# Mutating a nanobody against an RsmD family RNA methyltransferase

The target was an RsmD family RNA methyltransferase from Mageeibacillus indolicus.

Target sequence: MPRVISGMARSIQLVCPKGRTTRPSADKTKEGIFNVLQARLSFAGLHVLDLFAGSGQLAIEALSRGAARATLVDRSNEARQAQIINLQKTHLTELADIYTTSVAGFLNQAAVRSEKFDLILMDPPYADLATFWQKNAAVLSSILSPGGILAVEGGKETELDKVVTDLQLFKHCHYGSAMVVFYMKNIIST

Starting nanobody, numbered sequentially along the chain: QVQLQESGGGLVQAGGSLRLSCAASERTDDIVTMGWFRQGPGKEREFAAAIRWSNGYKYYADSVKGRFTISRDNDKNTVYLQMNSLKPDDTAVYYCAAAVYLNALPPDNPDYYQYWGQGTQVTVSS

Predicted structure:
Amino acid sequence: MPRVISGMARSIQLVCPKGRTTRPSADKTKEGIFNVLQARLSFAGLHVLDLFAGSGQLAIEALSRGAARATLVDRSNEARQAQIINLQKTHLTELADIYTTSVAGFLNQAAVRSEKFDLILMDPPYADLATFWQKNAAVLSSILSPGGILAVEGGKETELDKVVTDLQLFKHCHYGSAMVVFYMKNIIST
Amino acid sequence: QVQLQESGGGLVQAGGSLRLSCAASERTDDIVTMGWFRQGPGKEREFAAAIRWSNGYKYYADSVKGRFTISRDNDKNTVYLQMNSLKPDDTAVYYCAAAVYLNALPPDNPDYYQYWGQGTQVTVSS
Repeated sequence: MPRVISGMARSIQLVCPKGRTTRPSADKTKEGIFNVLQARLSFAGLHVLDLFAGSGQLAIEALSRGAARATLVDRSNEARQAQIINLQKTHLTELADIYTTSVAGFLNQAAVRSEKFDLILMDPPYADLATFWQKNAAVLSSILSPGGILAVEGGKETELDKVVTDLQLFKHCHYGSAMVVFYMKNIIST
Repeated sequence: QVQLQESGGGLVQAGGSLRLSCAASERTDDIVTMGWFRQGPGKEREFAAAIRWSNGYKYYADSVKGRFTISRDNDKNTVYLQMNSLKPDDTAVYYCAAAVYLNALPPDNPDYYQYWGQGTQVTVSS
């Protein structure tokens, strides 16, 4: 079972969506992600977006470390149920917004509303990542705050663009069978 | 280039109220945080309040919590500081600051901000 690694909710065990199991390296991958993030961002006050949120473990870790607000998006009702339980267990329900809808549909609406997120975390099904990225990377850039970070988890052989619009790849880490690619949103001078 | 212009400072009696405004130049899509710092006579510049643009999250120094309220008007690129229950210790030059990208520093650290206004004097008489 995944657990909160650090912050105000540390050591609390989280439930998985019904019919899903935690990857063997999940806690190590999460620790690695957040080591990269904390070197580059102060968590206090951040607005976090967790796409393909599953149990909500990435959003919850960010909230535990001081993020102000998190939005969790997953189309699965099983994910929604796990997110509700986990937010209750961690006492973070009031800091989270849950959307049980498609990620692409959510992104379109967020862009229409000119929403900004300071940190975007996503862990799509590995088989879907390439197609999803091709269709949505520009929208992801448009809703990311300047200097904000997008972290993308994929399989061992993940290859994504080094630059998409104003997203710049700055780090690329392996955690067992997972790979995480990190982008920062730069200000493009015109 | 973000240019910041403060207004609303002045002389007020203890217990009174003032509202400061800070207008930013027309680059709202670049601003991630706006804040207020203050510097009293013989003191170092200290954090007062800040507001995150992405979610409206508000930061306050302990010394002003409950008395000051920060707010924003996205349409006008303007941040406000409503200051109630003013005390002589609130006497200071108040500076507006803007950050145009996130970094590892927290918003109560002056080095987090890239742009600063010239300041407006607030004087609270006893």

Every structure and binding effect described here was computed rather than measured.

## 1. N55E and Y57L

Both mutations were in the nanobody's CDR2. Asn55 had hydrogen-bonded to the backbone of target Gly45 and rested on His47, while Tyr57 lay across Gly45 and Ala68. The mutant was predicted to bind much less avidly than its parent, the starting nanobody, and was dropped.

Glu55 reached target His47 and Arg69 but lost the backbone bond, and Leu57 kept only Ala68. Nearby, the nanobody's Ser54 lost its bond to target Asp118. New contacts from its Arg52 and Tyr59 apparently did not compensate, though neither mutation could be blamed individually.

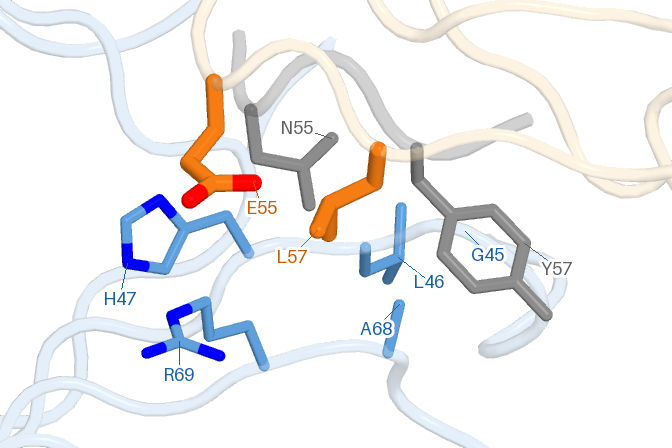
N55E and Y57L near target Gly45, His47, Ala68 and Arg69, with old side chains in gray, new ones in orange and target residues in blue. Here and below, any dashes link polar atoms that lie close in one sampled model; some don't hold up in repeat predictions, and the text doesn't count them.

## 2. V32P and Y59W

Val32 in CDR1 had touched target Pro146. Tyr59 in CDR2 had leaned on target Ala44 and Gly45 and hydrogen-bonded to the Ala44 backbone. Under these mutations, predicted affinity moved upward, and the mutant became the parent.

Pro32 still met Pro146, while Trp59 kept Gly45 and gave up Ala44, so the contacts alone did not explain the gain. Proline may have stiffened CDR1, or the broad indole may have made a better cover for glycine's exposed backbone.

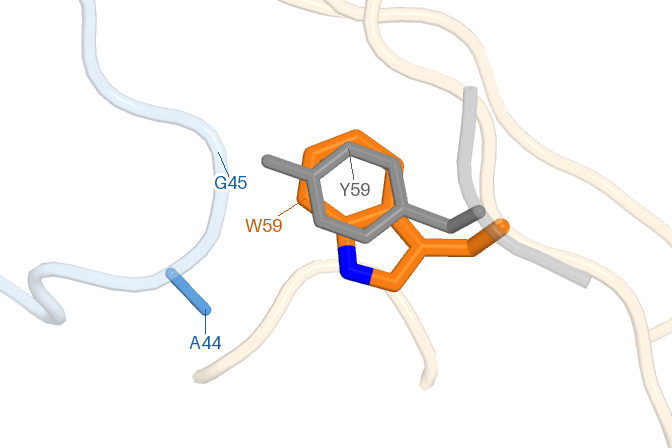
Y59W beside target Ala44 and Gly45.

## 3. A104R

Ala104 in CDR3 had sat against target Arg40, sharing a backbone-to-backbone hydrogen bond with it. The complex bearing A104R was predicted to be tighter than the parent's, so this mutant, which also carried V32P and Y59W, took over as parent.

Arg104 kept the bond and spread across target Ala39, Arg40 and Leu41. The nanobody's Ser54 gained packing and a backbone hydrogen bond with target His47, while its Arg52 lost a bond to Ala44. No salt bridge appeared at position 104, so a longer, flexible side chain probably just suited this helix end better than a methyl group.

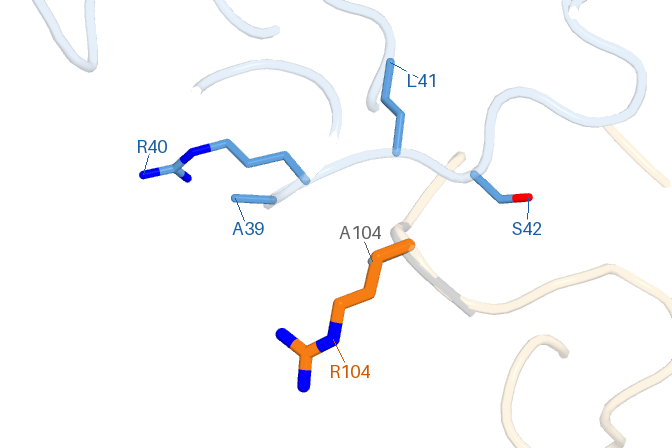
A104R beside target Ala39, Arg40, Leu41 and Ser42.

## 4. S54T and R104W

Ser54 in CDR2 had touched target His47 and Lys116 and hydrogen-bonded to His47 and Asp118. Arg104 had covered target Ala39 through Leu41. The predicted verdict was a badly impaired binder, and the parent stayed.

Thr54 held on to Lys116 and Asp118 but lost His47. Trp104 kept only its packing and backbone bond with Arg40. Threonine's extra methyl might have crowded a snug site, or the rigid indole might have fitted poorly, and this pair could not separate the two.

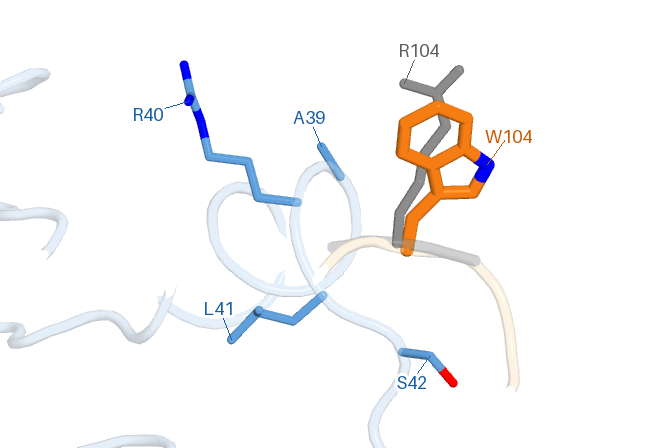
R104W beside target Ala39, Arg40, Leu41 and Ser42.

## 5. Y101R

Tyr101 in CDR3 had rested on target Pro146 and Ile187. The mutant was expected to bind about as well as the parent, and the mutation was not kept.

Arg101 retained Ile187 and let go of Pro146. Its aliphatic stem could plausibly stand in for part of the ring, suggesting that this position did not need an aromatic residue.

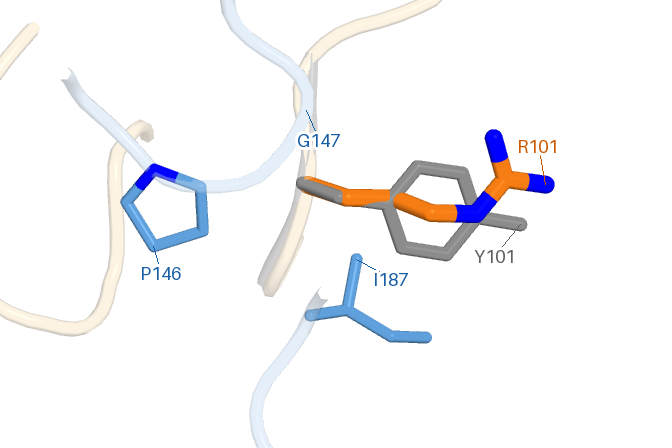
Y101R near target Pro146, Gly147 and Ile187.

## 6. D29S and L102N

Asp29 in CDR1 had no stable contact with the target. Leu102 in CDR3 had nestled against target Asp118 and Gly147, its backbone hydrogen-bonded to that of Pro146. Under these mutations, computed affinity fell sharply, and both were discarded.

Ser29 likewise made no lasting contact. Asn102 only grazed its surroundings, including target Leu41 and Leu46, and the backbone bond was gone. The nanobody's Ser54 also lost target His47, and its Tyr101 lost Pro146. A polar amide in a partly greasy site was the likelier cause, although D29S could have contributed.

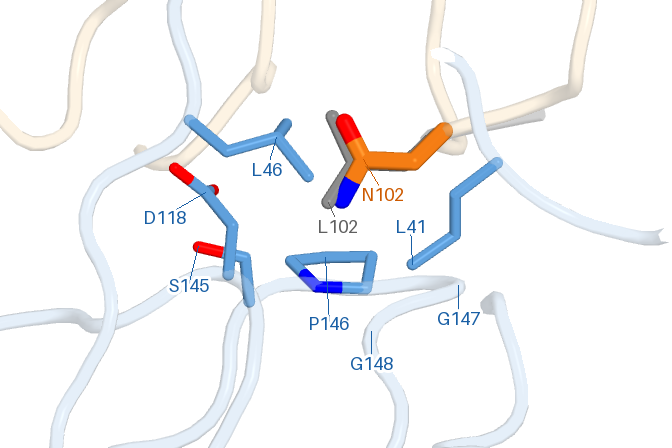
L102N among target Leu41, Leu46, Asp118, Pro146 and Gly147.

## 7. Y57F and W59Y

In CDR2, Tyr57 had covered target Gly45 and Ala68, and Trp59 had lain on Gly45. The modelled complex was looser than the parent's, so the parent was retained.

Phe57 made the same contacts as tyrosine. Tyr59, the starting residue restored, touched Gly45 and recovered its hydrogen bond to the Ala44 backbone. Predicted binding fell despite that extra bond, hinting that the larger ring was worth more, though the missing hydroxyl at 57 was also a candidate.

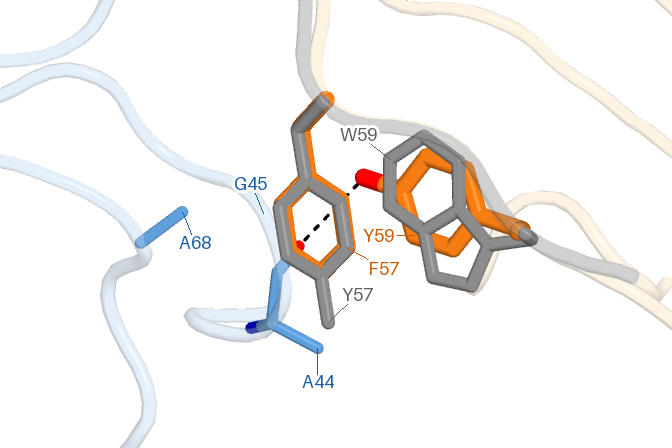
Y57F and W59Y near target Ala44, Gly45 and Ala68.

## 8. P106L

Pro106 in CDR3 had only brushed target Ser42. The prediction for P106L was an equivalent binder, and the parent was unchanged.

Leu106 skimmed Ser42 and Ala44 without settling on either. The position probably lay too far out on the rim for added hydrophobic bulk to matter.

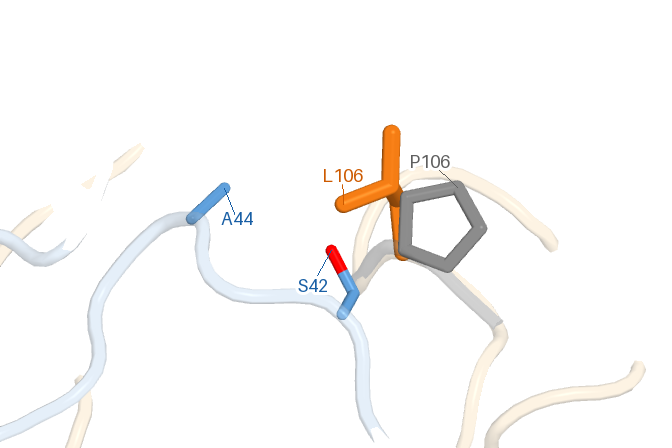
P106L near target Ser42 and Ala44.

## 9. L102T and R104F

Both mutations were in CDR3, where Leu102 had engaged target Asp118, Pro146 and Gly147, and Arg104 had lain along Ala39, Arg40 and Leu41. The mutant was predicted to bind far less avidly than the parent and was set aside.

No reliable binding pose emerged, so there were no new contacts to interpret. Threonine, shorter and more polar, may have failed to fill leucine's place, but the phenylalanine could also have been responsible.

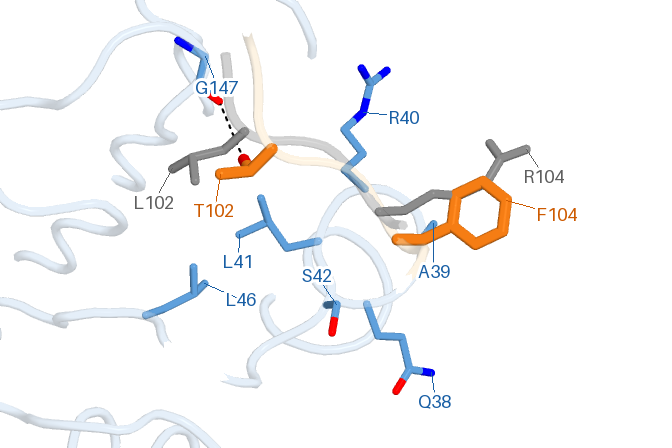
L102T and R104F with target Ala39, Arg40, Leu41, Leu46 and Gly147.

## 10. R104K

This mutation exchanged one positive side chain for another where Arg104 had spanned target Ala39 through Leu41. Predicted affinity hardly moved, and the parent kept its arginine.

Lys104 preserved the packing and backbone bond with Arg40 but not the contacts with Ala39 and Leu41. Neither those two contacts nor the guanidinium group therefore seemed essential, and another long, flexible chain apparently sufficed.

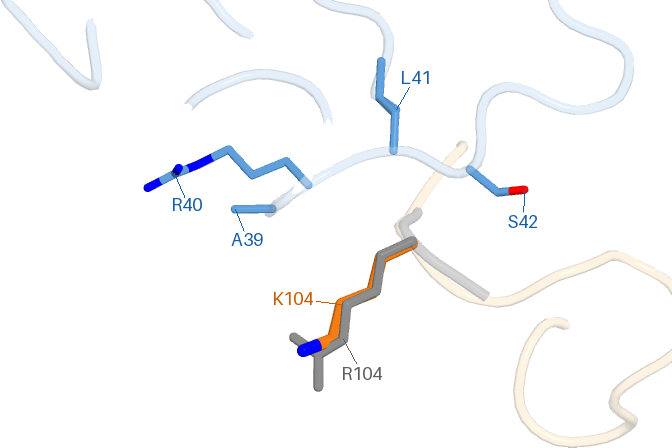
R104K beside target Ala39, Arg40, Leu41 and Ser42.

## 11. D29I and L102D

Asp29 had made no consistent target contact, whereas Leu102 had pressed against target Asp118 and Gly147 and bonded to the Pro146 backbone. The complex was predicted to be much looser than the parent's, and neither mutation was carried forward.

The mutant could not be placed on the target with confidence. A carboxylate at 102 would probably have been costly to bury and repelled by target Asp118. That fitted the other polar replacements of Leu102, although each came with a second mutation.

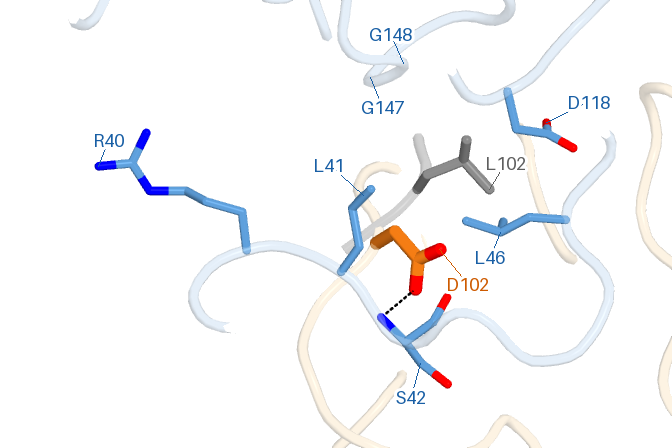
L102D with target Leu41, Leu46, Asp118 and Gly147.

## 12. Y101R and R104L

In CDR3, Tyr101 had touched target Pro146 and Ile187, and Arg104 had touched Ala39, Arg40 and Leu41. The computed verdict was a binder on a par with the parent, which stayed in place.

Arg101 again kept only Ile187, while Leu104 reproduced all of Arg104's contacts, including the backbone bond. Since Y101R alone had been about neutral, position 104 appeared not to need a positive charge. Aliphatic packing was the more plausible contribution.

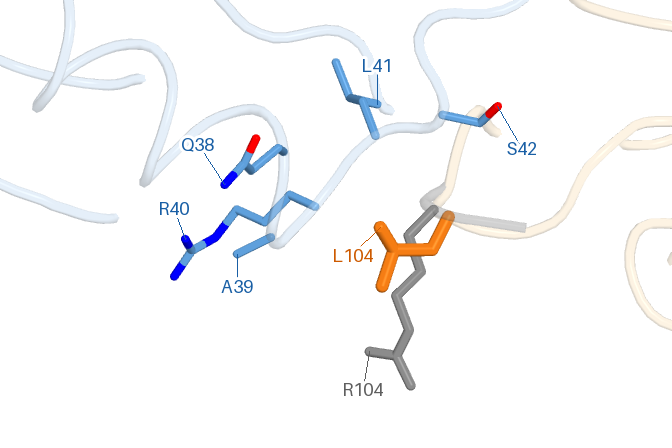
R104L beside target Ala39, Arg40, Leu41 and Ser42.

## 13. R52K and R104F

Arg52 in CDR2 had hydrogen-bonded to the backbone of target Gly45 and formed a salt bridge with Asp118. Arg104 had packed along target Ala39 through Leu41 and bonded to the Arg40 backbone. The mutant was expected to bind much more weakly than the parent and was rejected.

Lys52 kept the salt bridge but merely touched Gly45, and Phe104 retained only Leu41. The nanobody's Asp30 lost its salt bridge to target Lys116, and its Ser54 lost His47. Lysine may have been unable to serve two partners as arginine had, or the aromatic ring may have displaced CDR3.

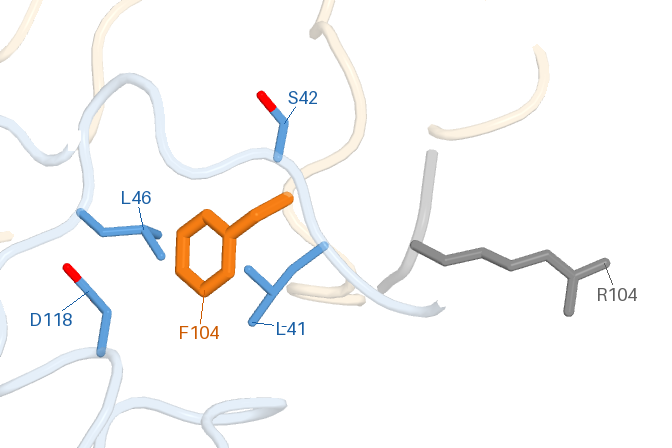
R104F near target Leu41, Ser42, Leu46 and Asp118, with the parent superimposed on the mutant's pose.

## 14. Y57F

This time the only mutation was at Tyr57, whose ring had covered target Gly45 and Ala68. Under Y57F, modelled affinity stayed about level, and the mutation was not adopted.

Phe57 kept both contacts, so the hydroxyl seemed dispensable. That pointed to W59Y as the cause of the decline in mutant 7, and supported a preference for tryptophan at 59.

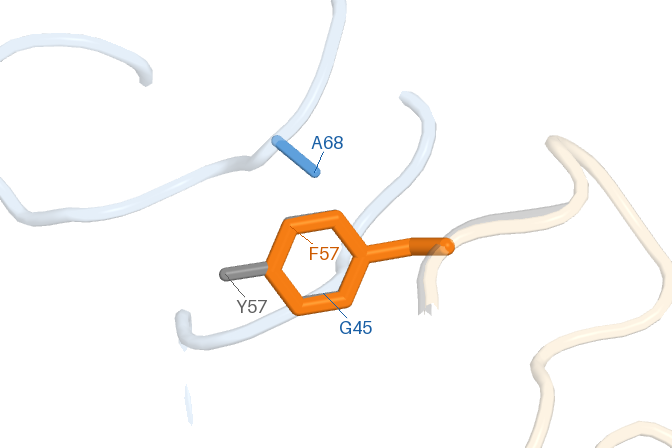
Y57F beside target Gly45 and Ala68.

## 15. P32L and L105H

Pro32 in CDR1 had sat on target Pro146, and Leu105 in CDR3 had made only glancing contact with Ser42. The predicted complex was far looser than the parent's, so the parent stood.

The pose shifted, with Leu32 landing on target Ser145 and His105 still just grazing Ser42. The nanobody's Asp30, Arg52 and Ser54 lost bonds to target Lys116, Gly45 and His47 respectively, and the bonds formed elsewhere apparently did not make up for them. Leucine may have been too bulky at 32, though L105H could not be excluded.

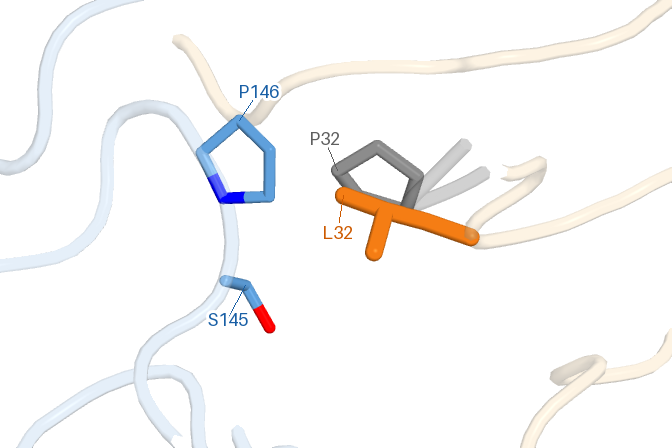
P32L near target Ser145 and Pro146.

## 16. S54G

Ser54 had linked target His47, Lys116 and Asp118, hydrogen-bonding to His47 and Asp118. The predicted verdict was a severely impaired binder, and the mutation was discarded.

Gly54 made no stable contact. The salt bridge from the nanobody's Asp30 to target Lys116 also vanished, as did the bond from its Arg52 to Gly45. Serine probably anchored a wider polar network, which glycine, lacking a hydroxyl and adding flexibility, could not hold together.

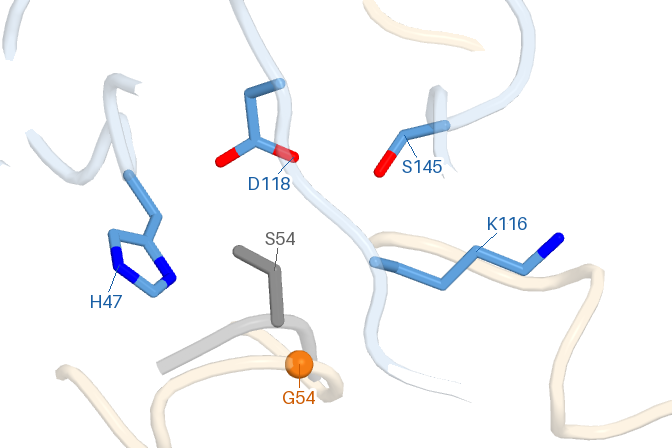
S54G near target His47, Lys116, Asp118 and Ser145.

## What the predictions favored

The best design was mutant 3, carrying V32P, Y59W and A104R. It had a confidently modelled interface and was predicted to bind better than the starting nanobody.

Final sequence: QVQLQESGGGLVQAGGSLRLSCAASERTDDIPTMGWFRQGPGKEREFAAAIRWSNGYKWYADSVKGRFTISRDNDKNTVYLQMNSLKPDDTAVYYCAAAVYLNRLPPDNPDYYQYWGQGTQVTVSS

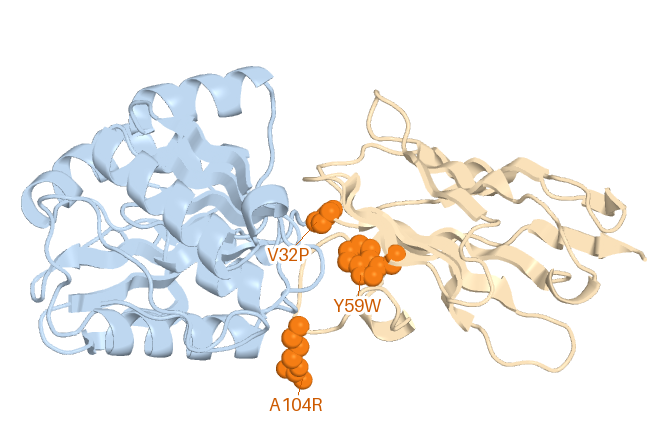
The final complex, with the target in pale blue, the nanobody in pale orange and side chains differing from the start as orange spheres.

In CDR2, the predictions favored a polar network facing target Gly45, His47 and Asp118, built from Arg52, Ser54 and Asn55, with CDR1's Asp30 pairing with target Lys116. Ser54 had the clearest evidence, as the only one of these mutated alone. Flat rings suited the surface around target Gly45: tyrosine or phenylalanine at 57, and preferably tryptophan at 59. The compact Pro32 sat on target Pro146, though its own benefit was never isolated.

In CDR3, the predictions favored the hydrophobic Leu102 and backbone hydrogen bonds from nanobody positions 102, 103 and 104 to target Pro146, Ser42 and Arg40. Position 104 did best with a nonaromatic chain longer than alanine, with arginine, lysine and leucine appearing comparable. Positions 101 and 106 tolerated the replacements tried.

The clearest thing to avoid was glycine at 54. Polar or acidic residues at 102, aromatics at 104, and the mutations P32L, R52K, S54T, N55E and Y57L also accompanied large predicted losses, but were only ever tested in pairs.